Engineer: The target is subunit F of an A-type ATP synthase from the Asgard group: MVGDKIAVIGDRDTVVGFRMAGVSETAVPTGPDETEDALKHYFRDPDIGLIVITEPLAKTVEKTILELSQVPVPVIMLIPDRNGSTGAYESVLRELVRRAVGLEIDI

The starting design is a 72-residue minibinder: SFAEKLKKAMRTAERYLDRLAANPAMREQARAIAERFYSQAILFALVSDDPEDVREVLKLATDLYEEYVLSN

In silico complex, binder last:
């Protein structure tokens, strides 16, 4: 069964906004280690189908995001924080497309 | 199925998007979520071999995109 909850990993302002919208699973990590721990925690939670992470935090754990994103669930989505988009999502998406094309070539 | 999981993630996010978009401080992030689901749907279409799943995923993503990105 696919989980139907959202988890949000971000700065305090982002998390407060999502909590006001009704999201209960949130984390405000203070460094790369805590960000990775939160990401893996929610990734392994069967109730979580979508993990939203702000781009500045995602950049510090980009390798882990790419490894976890090899399976489609939960969906890991990068979003801007209040300072705006950084292009990090586009970078991650480009790498995922490159891997998909490479996988088909190997077949 | 992968397609069912992606469709469910989009429907789950949709439940929050109206409330996020209603908050001016969160409006850009709500638009970003819709935009990024559209990008994920394109990625899914590139790798899927099930045309019905592709159609359903693309329809949901397009509906979100039109509502939260194009319509302001």
């Amino acid at each position: 069964m696919v989980g139907d909850k959202i988890a949000v990993i971000g700065d305090r302002d982002t998390v407060v906004g999502f909590r006001m919208a009704g999201v209960s699973e949130t984390a405000v990590p203070t460094g790369p280690d805590e960000t990775e721990d939160a990401l893996k925690h929610y990734f392994r939670d069967p109730d979580i189908g979508l993990i939203v992470i702000t781009e500045p935090l995602a950049k510090t754990v980009e390798k882990t995001i790419l490894e976890l994103s090899q399976v489609p669930v939960p969906v890991i989505m990068l979003i801007p924080d209040r300072n705006g988009s950084t292009g990090a999502y586009e970078s991650v998406l480009r790498e995922l497309v490159r891997r998909a094309v490479g996988l088909e070539i190997d077949i | 199925s992968f397609a069912e999981k992606l469709k469910k993630a989009m429907r789950t996010a949709e439940r929050y998007l109206d409330r996020l978009a209603a908050n001016p401080a969160m409006r850009e992030q709500a638009r970003a979520i819709a935009e990024r689901f559209y990008s994920q749907a394109i990625l899914f279409a590139l790798v899927s071999d099930d045309p019905e799943d592709v159609r359903e995923v693309l329809k949901l993503a397009t509906d979100l995109y039109e509502e939260y990105v194009l319509s302001n």

What does the site look like?

Analyst: Binder helix 1 lies against the target's N-terminal stretch and reaches target F18 and A21. Helix 2 crosses the target's strands at L50 and M77, then follows the target helix bearing Y89 and V97. The surface is largely hydrophobic, with some acidic side chains and accessible backbone groups. The structures and binding effects may be plausible, but all are computed, not measured.

Engineer: Is the binder mutant R36N expected to keep, gain or lose binding?

Analyst: Likely to keep it. Binder R36, on helix 2, forms a salt bridge with target E55, hydrogen-bonds to the target's L78 backbone and rests against its M77 and Y89. Asparagine retains only the packing. Small contact shifts elsewhere may compensate, but the tie has no clear explanation. The starting design remains the current lead.

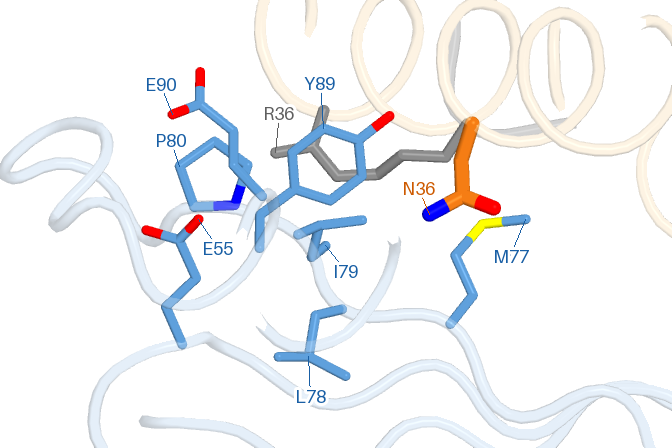
R36N near target E55, M77, L78 and Y89, with the old side chain gray, the new one orange and target residues blue. Throughout, dashed lines are the polar contacts of just the one model drawn; the text goes by what most predictions agree on, which may be fewer bonds.

Engineer: Should R36K be considered a gain-of-binding mutant?

Analyst: No, it is predicted to lose binding. Lysine keeps the charge and touches target M77, L78 and Y89, but makes neither the salt bridge nor the hydrogen bonds. Asparagine lacks those too, so their loss cannot be the whole explanation.

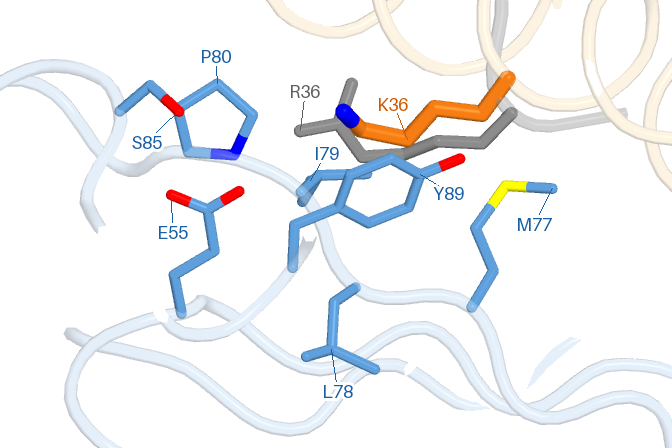
R36K beside target E55, M77, L78 and Y89.

Engineer: Is L20Q worse at binding than the current lead?

Analyst: Yes, far worse in the prediction. Binder L20, on helix 1, nestles against target F18 and A21. Glutamine only grazes target G17, and the binder shifts position. A polar amide probably makes a poor partner for this hydrophobic patch.

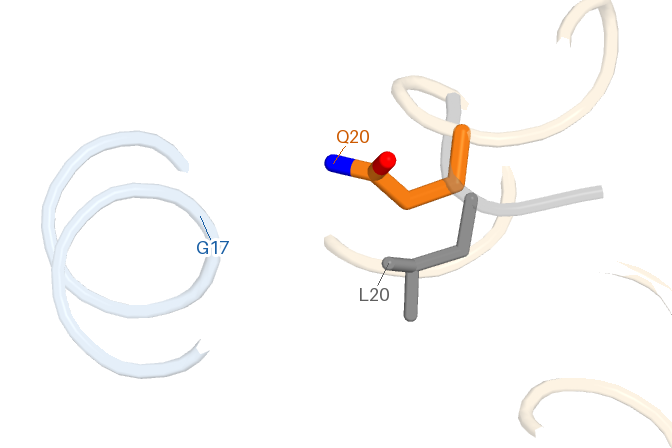
L20Q near target G17, with the old binder laid onto the new pose.

Engineer: What is expected of L20Y: binding kept, gained or lost?

Analyst: Likely lost, by a large margin. Tyrosine still touches target F18 and A21, so the contacts alone do not explain it. Together with glutamine, it suggests that this spot needs both leucine's nonpolar character and something close to its shape.

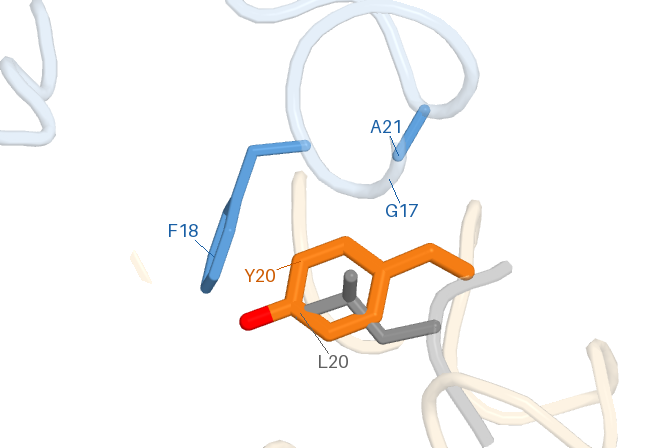
L20Y beside target G17, F18 and A21.

Engineer: Does A9F count as a gain of binding?

Analyst: No, modelled binding falls. Binder A9, on helix 1, sits just within reach of target G49, L50 and V75. Phenylalanine engages target D4, G49 and V73, but binder K8 and R15 lose their hydrogen bonds to the target backbone. The ring may be pushing its neighbours out of place.

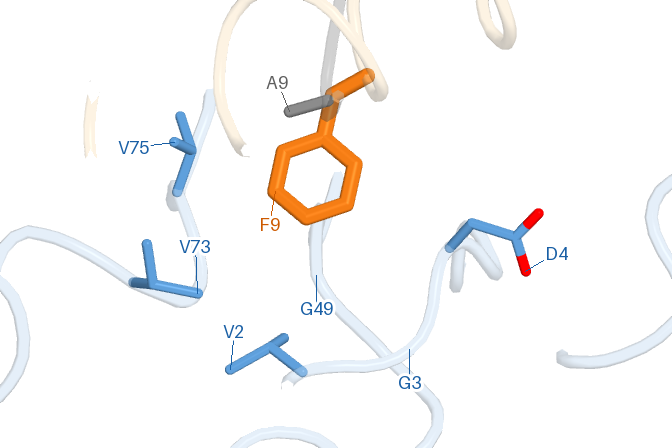
A9F among target D4, G49, V73 and V75.

Engineer: Does K8R/S39A bind worse than the current lead?

Analyst: No, it is predicted to bind better, and it becomes the current lead. On helix 1, K8 touches target V2 and D4 and hydrogen-bonds to that valine's backbone, whereas arginine lies against target G3. On helix 2, serine and alanine alike only brush target Y89 and L93. Alanine generally favors helices, but the contacts do not explain the gain, and neither mutation can be credited alone.

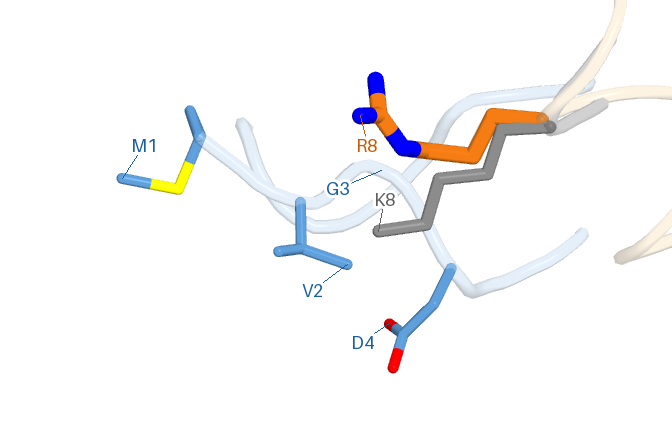
K8R beside target V2, G3 and D4.

Engineer: Should I expect R19N/R36H to keep, gain or lose binding?

Analyst: Likely to lose it. On helix 1, asparagine still touches target A21 but drops R19's hydrogen bond to its backbone. Histidine meets target M77, Y89 and L93 without R36's salt bridge and hydrogen bonds. Either shortened side chain could be responsible.

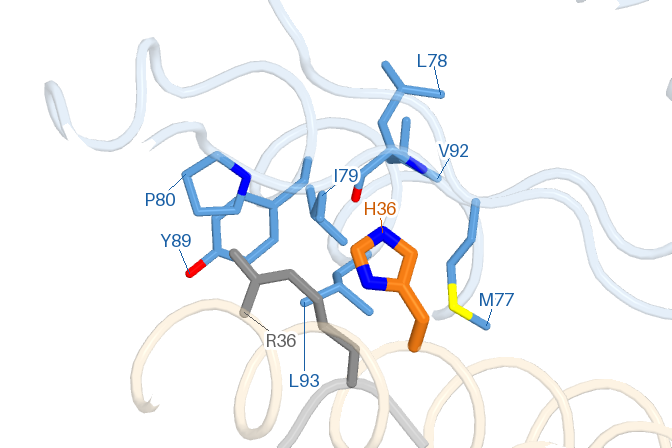
R36H near target M77, Y89 and L93.

Engineer: Is T12I a gain-of-binding mutation?

Analyst: Yes, it gains predicted binding and joins the current lead. Binder T12, on helix 1, touches target D4 and K5. Isoleucine keeps these and extends to target I6, G49 and L50, while binder R8 gains a salt bridge with target D4. The larger, nonpolar side chain probably fills hydrophobic space that threonine leaves open.

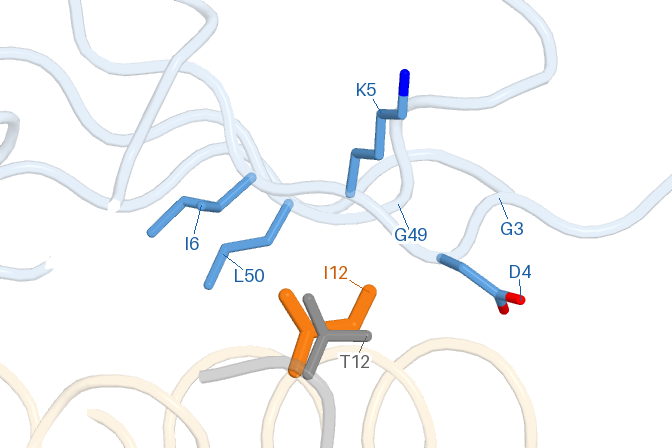
T12I among target D4, K5, I6, G49 and L50.

Engineer: Is L43R a weaker binder than the current lead?

Analyst: Yes, it is computed to be weaker. At this helix 2 position, both side chains touch target V97, a hydrophobic neighbour that presumably suits leucine better than a charged group. The salt bridge from binder R8 to target D4 also disappears.

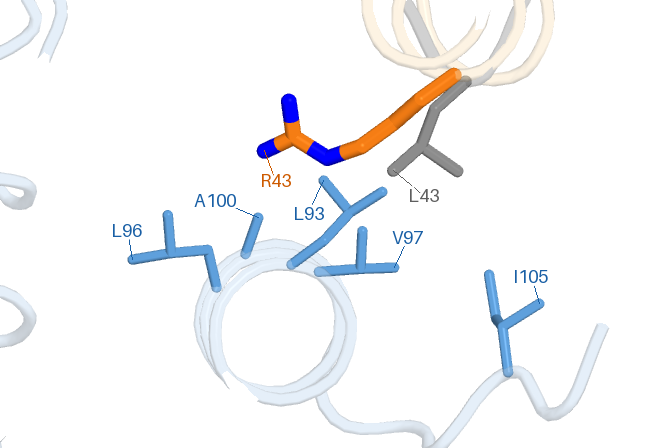
L43R near target L93, L96, V97 and A100.

Engineer: On the current lead, would R36N keep, gain or lose binding?

Analyst: Here it is likely to lose binding. Asparagine touches target M77 and L93, giving up arginine's links to target E55, L78, S85 and Y89. The binder also loses the R8 salt bridge and A9's contact with target L50, despite new contacts elsewhere. Since R36N is neutral in the starting design, its cost appears to depend on the surrounding sequence.

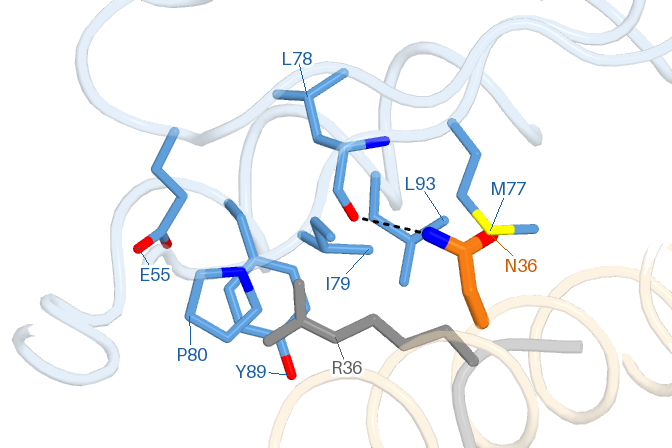
R36N near target E55, M77, Y89 and L93.

Engineer: Should K5G be classed as a gain of binding?

Analyst: Yes, predicted binding improves, and K5G is carried forward. Binder K5, on helix 1, hydrogen-bonds to the backbone of target V71 and P72 and lies along target P72, V73 and V75. Glycine hardly reaches them. Binder F2 gains contact with target V71, while the R8 salt bridge goes. Removing lysine may let the helix end settle more comfortably, but the contacts do not readily explain the improvement.

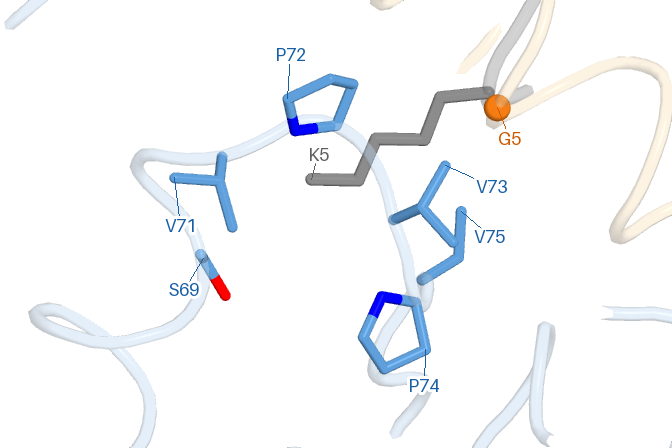
K5G beside target V71, P72, V73 and V75.

Engineer: Is F37Y worse at binding than this current lead?

Analyst: Yes, it is predicted to be far worse. Binder F37, on helix 2, sits against target L50 and M77, and tyrosine keeps only the methionine. The added hydroxyl probably lands in a tight, nonpolar space with no hydrogen-bond partner.

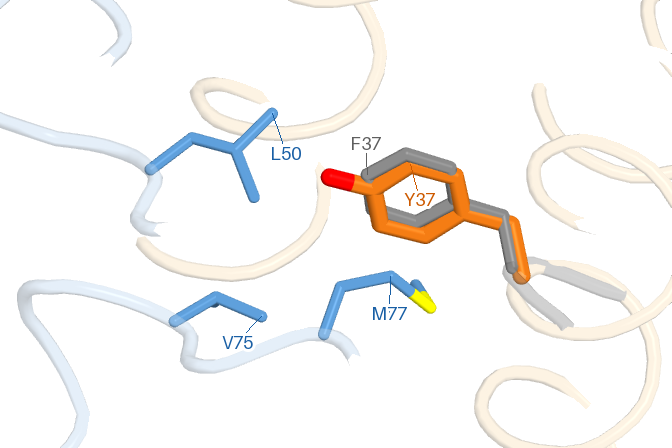
F37Y beside target L50, V75 and M77.

Engineer: Is M26V expected to keep binding, gain it or lose it?

Analyst: Likely to keep it, so the current lead stays. Methionine and valine at this helix 2 position both contact target G17 and F18, and binder Q29 now reaches that phenylalanine too. A shorter hydrophobic side chain seems sufficient.

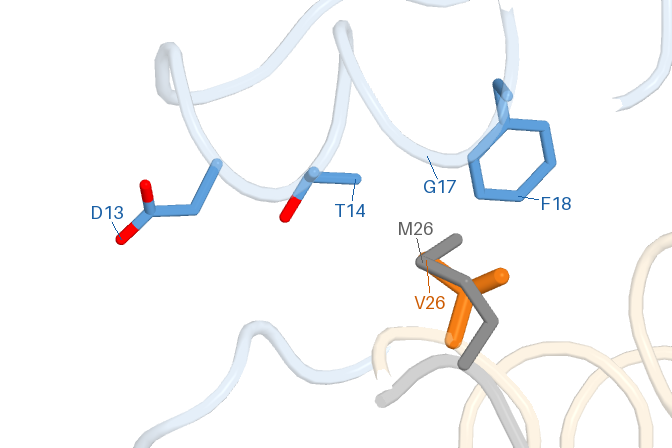
M26V near target T14, G17 and F18.

Engineer: Does Q40F qualify as a gain-of-binding mutant?

Analyst: No, its computed effect is neutral, and it is not kept. Binder Q40, on helix 2, skims target V75, I76 and M77. Phenylalanine makes fuller contact with target V75 and M77, but this chemically reasonable match brings no evident benefit.

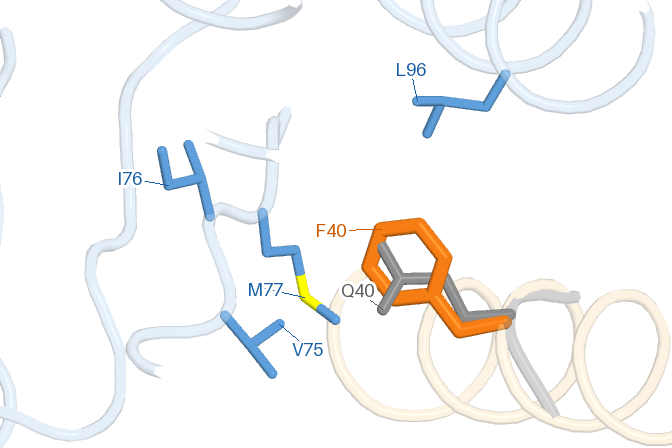
Q40F beside target V75, I76 and M77.

Engineer: Does L6F bind less well than the current lead?

Analyst: No, the predictions are comparable, and leucine stays. Either side chain at this helix 1 position makes only glancing contact with target V75, so it probably contributes little to the interface.

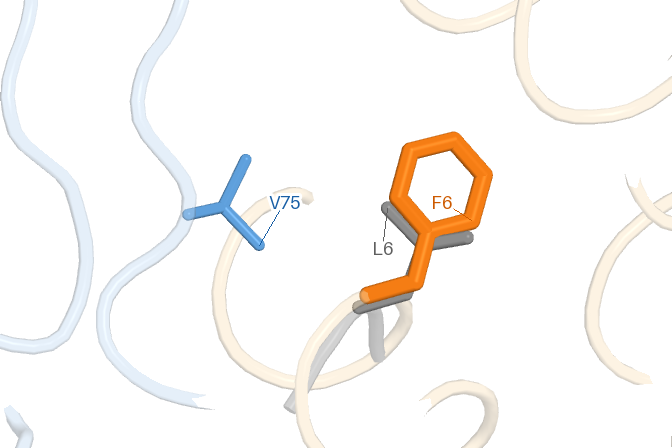
L6F near target V75.

Engineer: With Y16K, is binding likely to hold, rise or fall?

Analyst: Likely to hold, leaving the current lead unchanged. Binder Y16, on helix 1, covers target I6, G22 and V23. Lysine still touches target I6 and V23 and hydrogen-bonds to the target's G22 backbone, though binder R19 and R36 lose hydrogen bonds to target A21 and S85, respectively. Lysine's long carbon chain may stand in for the ring.

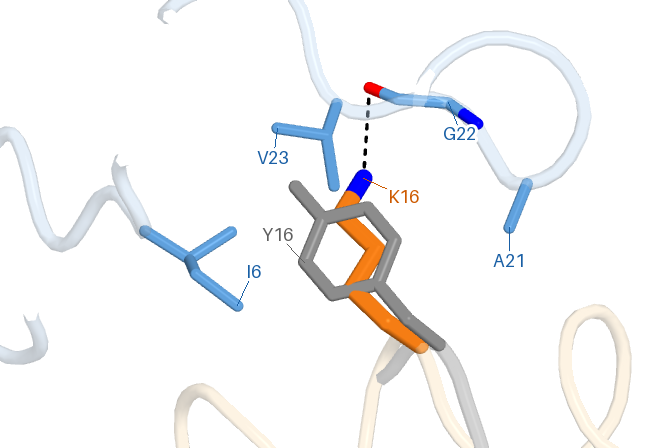
Y16K among target I6, G22 and V23.

Engineer: Should G5F be considered a gain of binding?

Analyst: No, modelled binding is about the same, and glycine stays. Phenylalanine rests against target V2, P72 and V73, where glycine offers almost nothing, but binder F2 loses target V71. With such different sizes comparable, the K5G gain may owe more to removing lysine than to making room.

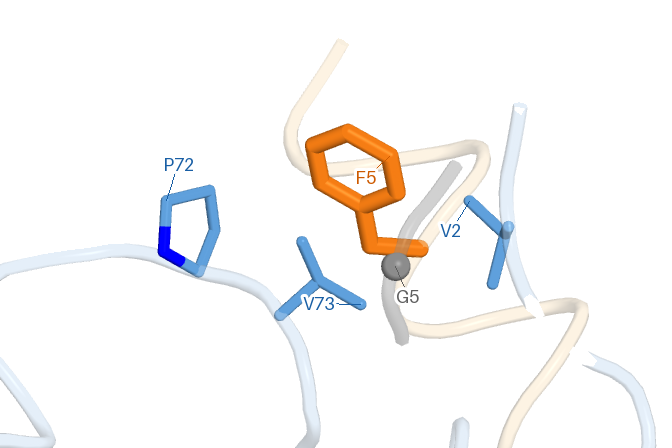
G5F beside target V2, P72 and V73.

Engineer: Is I33T/R36I worse at binding than the current lead?

Analyst: Yes, it is predicted to be worse. Binder I33, on helix 2, spans target F18 and M77, and the smaller, polar threonine loses the phenylalanine. Isoleucine at 36 touches target M77, I79 and Y89 but cannot make arginine's salt bridge or side-chain hydrogen bonds. Both losses could matter, and their shares cannot be separated.

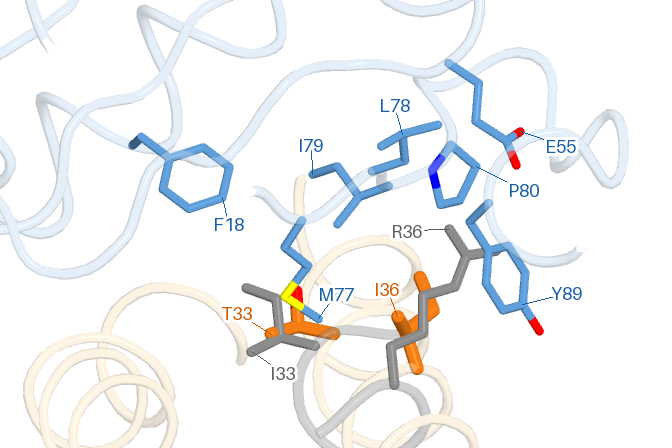
I33T/R36I near target F18, E55, M77, I79 and Y89.

Engineer: Would you expect I12Y to keep, gain or lose binding?

Analyst: Likely to lose it. Tyrosine lies against target G3 and D4 and hydrogen-bonds to that glycine's backbone, abandoning isoleucine's contacts with target K5, I6, G49 and L50. The ring seems too large for the space that isoleucine fills.

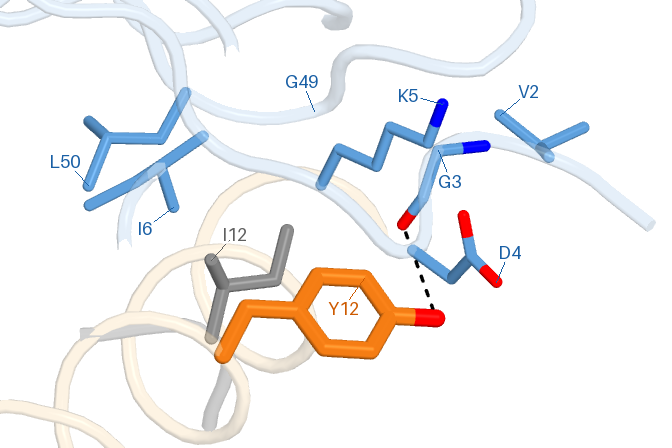
I12Y near target G3, D4, I6 and L50.

Engineer: Which design is best overall?

Analyst: The one carrying K5G/K8R/T12I/S39A. It is predicted to bind far better than the start, with a confidently modelled interface. Its sequence is: SFAEGLKRAMRIAERYLDRLAANPAMREQARAIAERFYAQAILFALVSDDPEDVREVLKLATDLYEEYVLSN

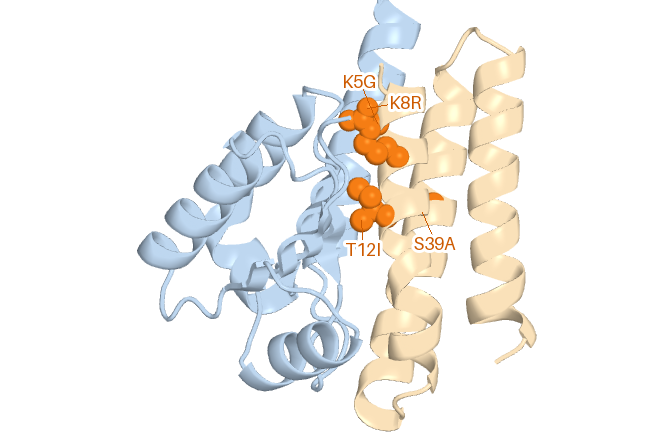
The final complex, with the target pale blue, the binder pale orange and side chains that differ from the start as orange spheres.

Engineer: What does this target want from a binder?

Analyst: The predictions favor closely fitted hydrophobic side chains: binder I12 against target I6 and L50, binder L20 against target F18 and A21, and binder F37 against target L50 and M77. They also favor leucine over arginine at binder 43, and arginine at binder 36, where it reaches target E55 and nearby backbone, although asparagine matches it in the starting design. Binder R8 and A39 are supported only as a pair, and glycine or phenylalanine looks preferable to lysine at binder 5.

Binder positions 6, 16, 26 and 40 tolerate the substitutions tried, and extra contact alone does not ensure a gain. The predictions disfavor bulky rings at binder 9 and 12 and, most strongly, glutamine or tyrosine at 20 and tyrosine at 37.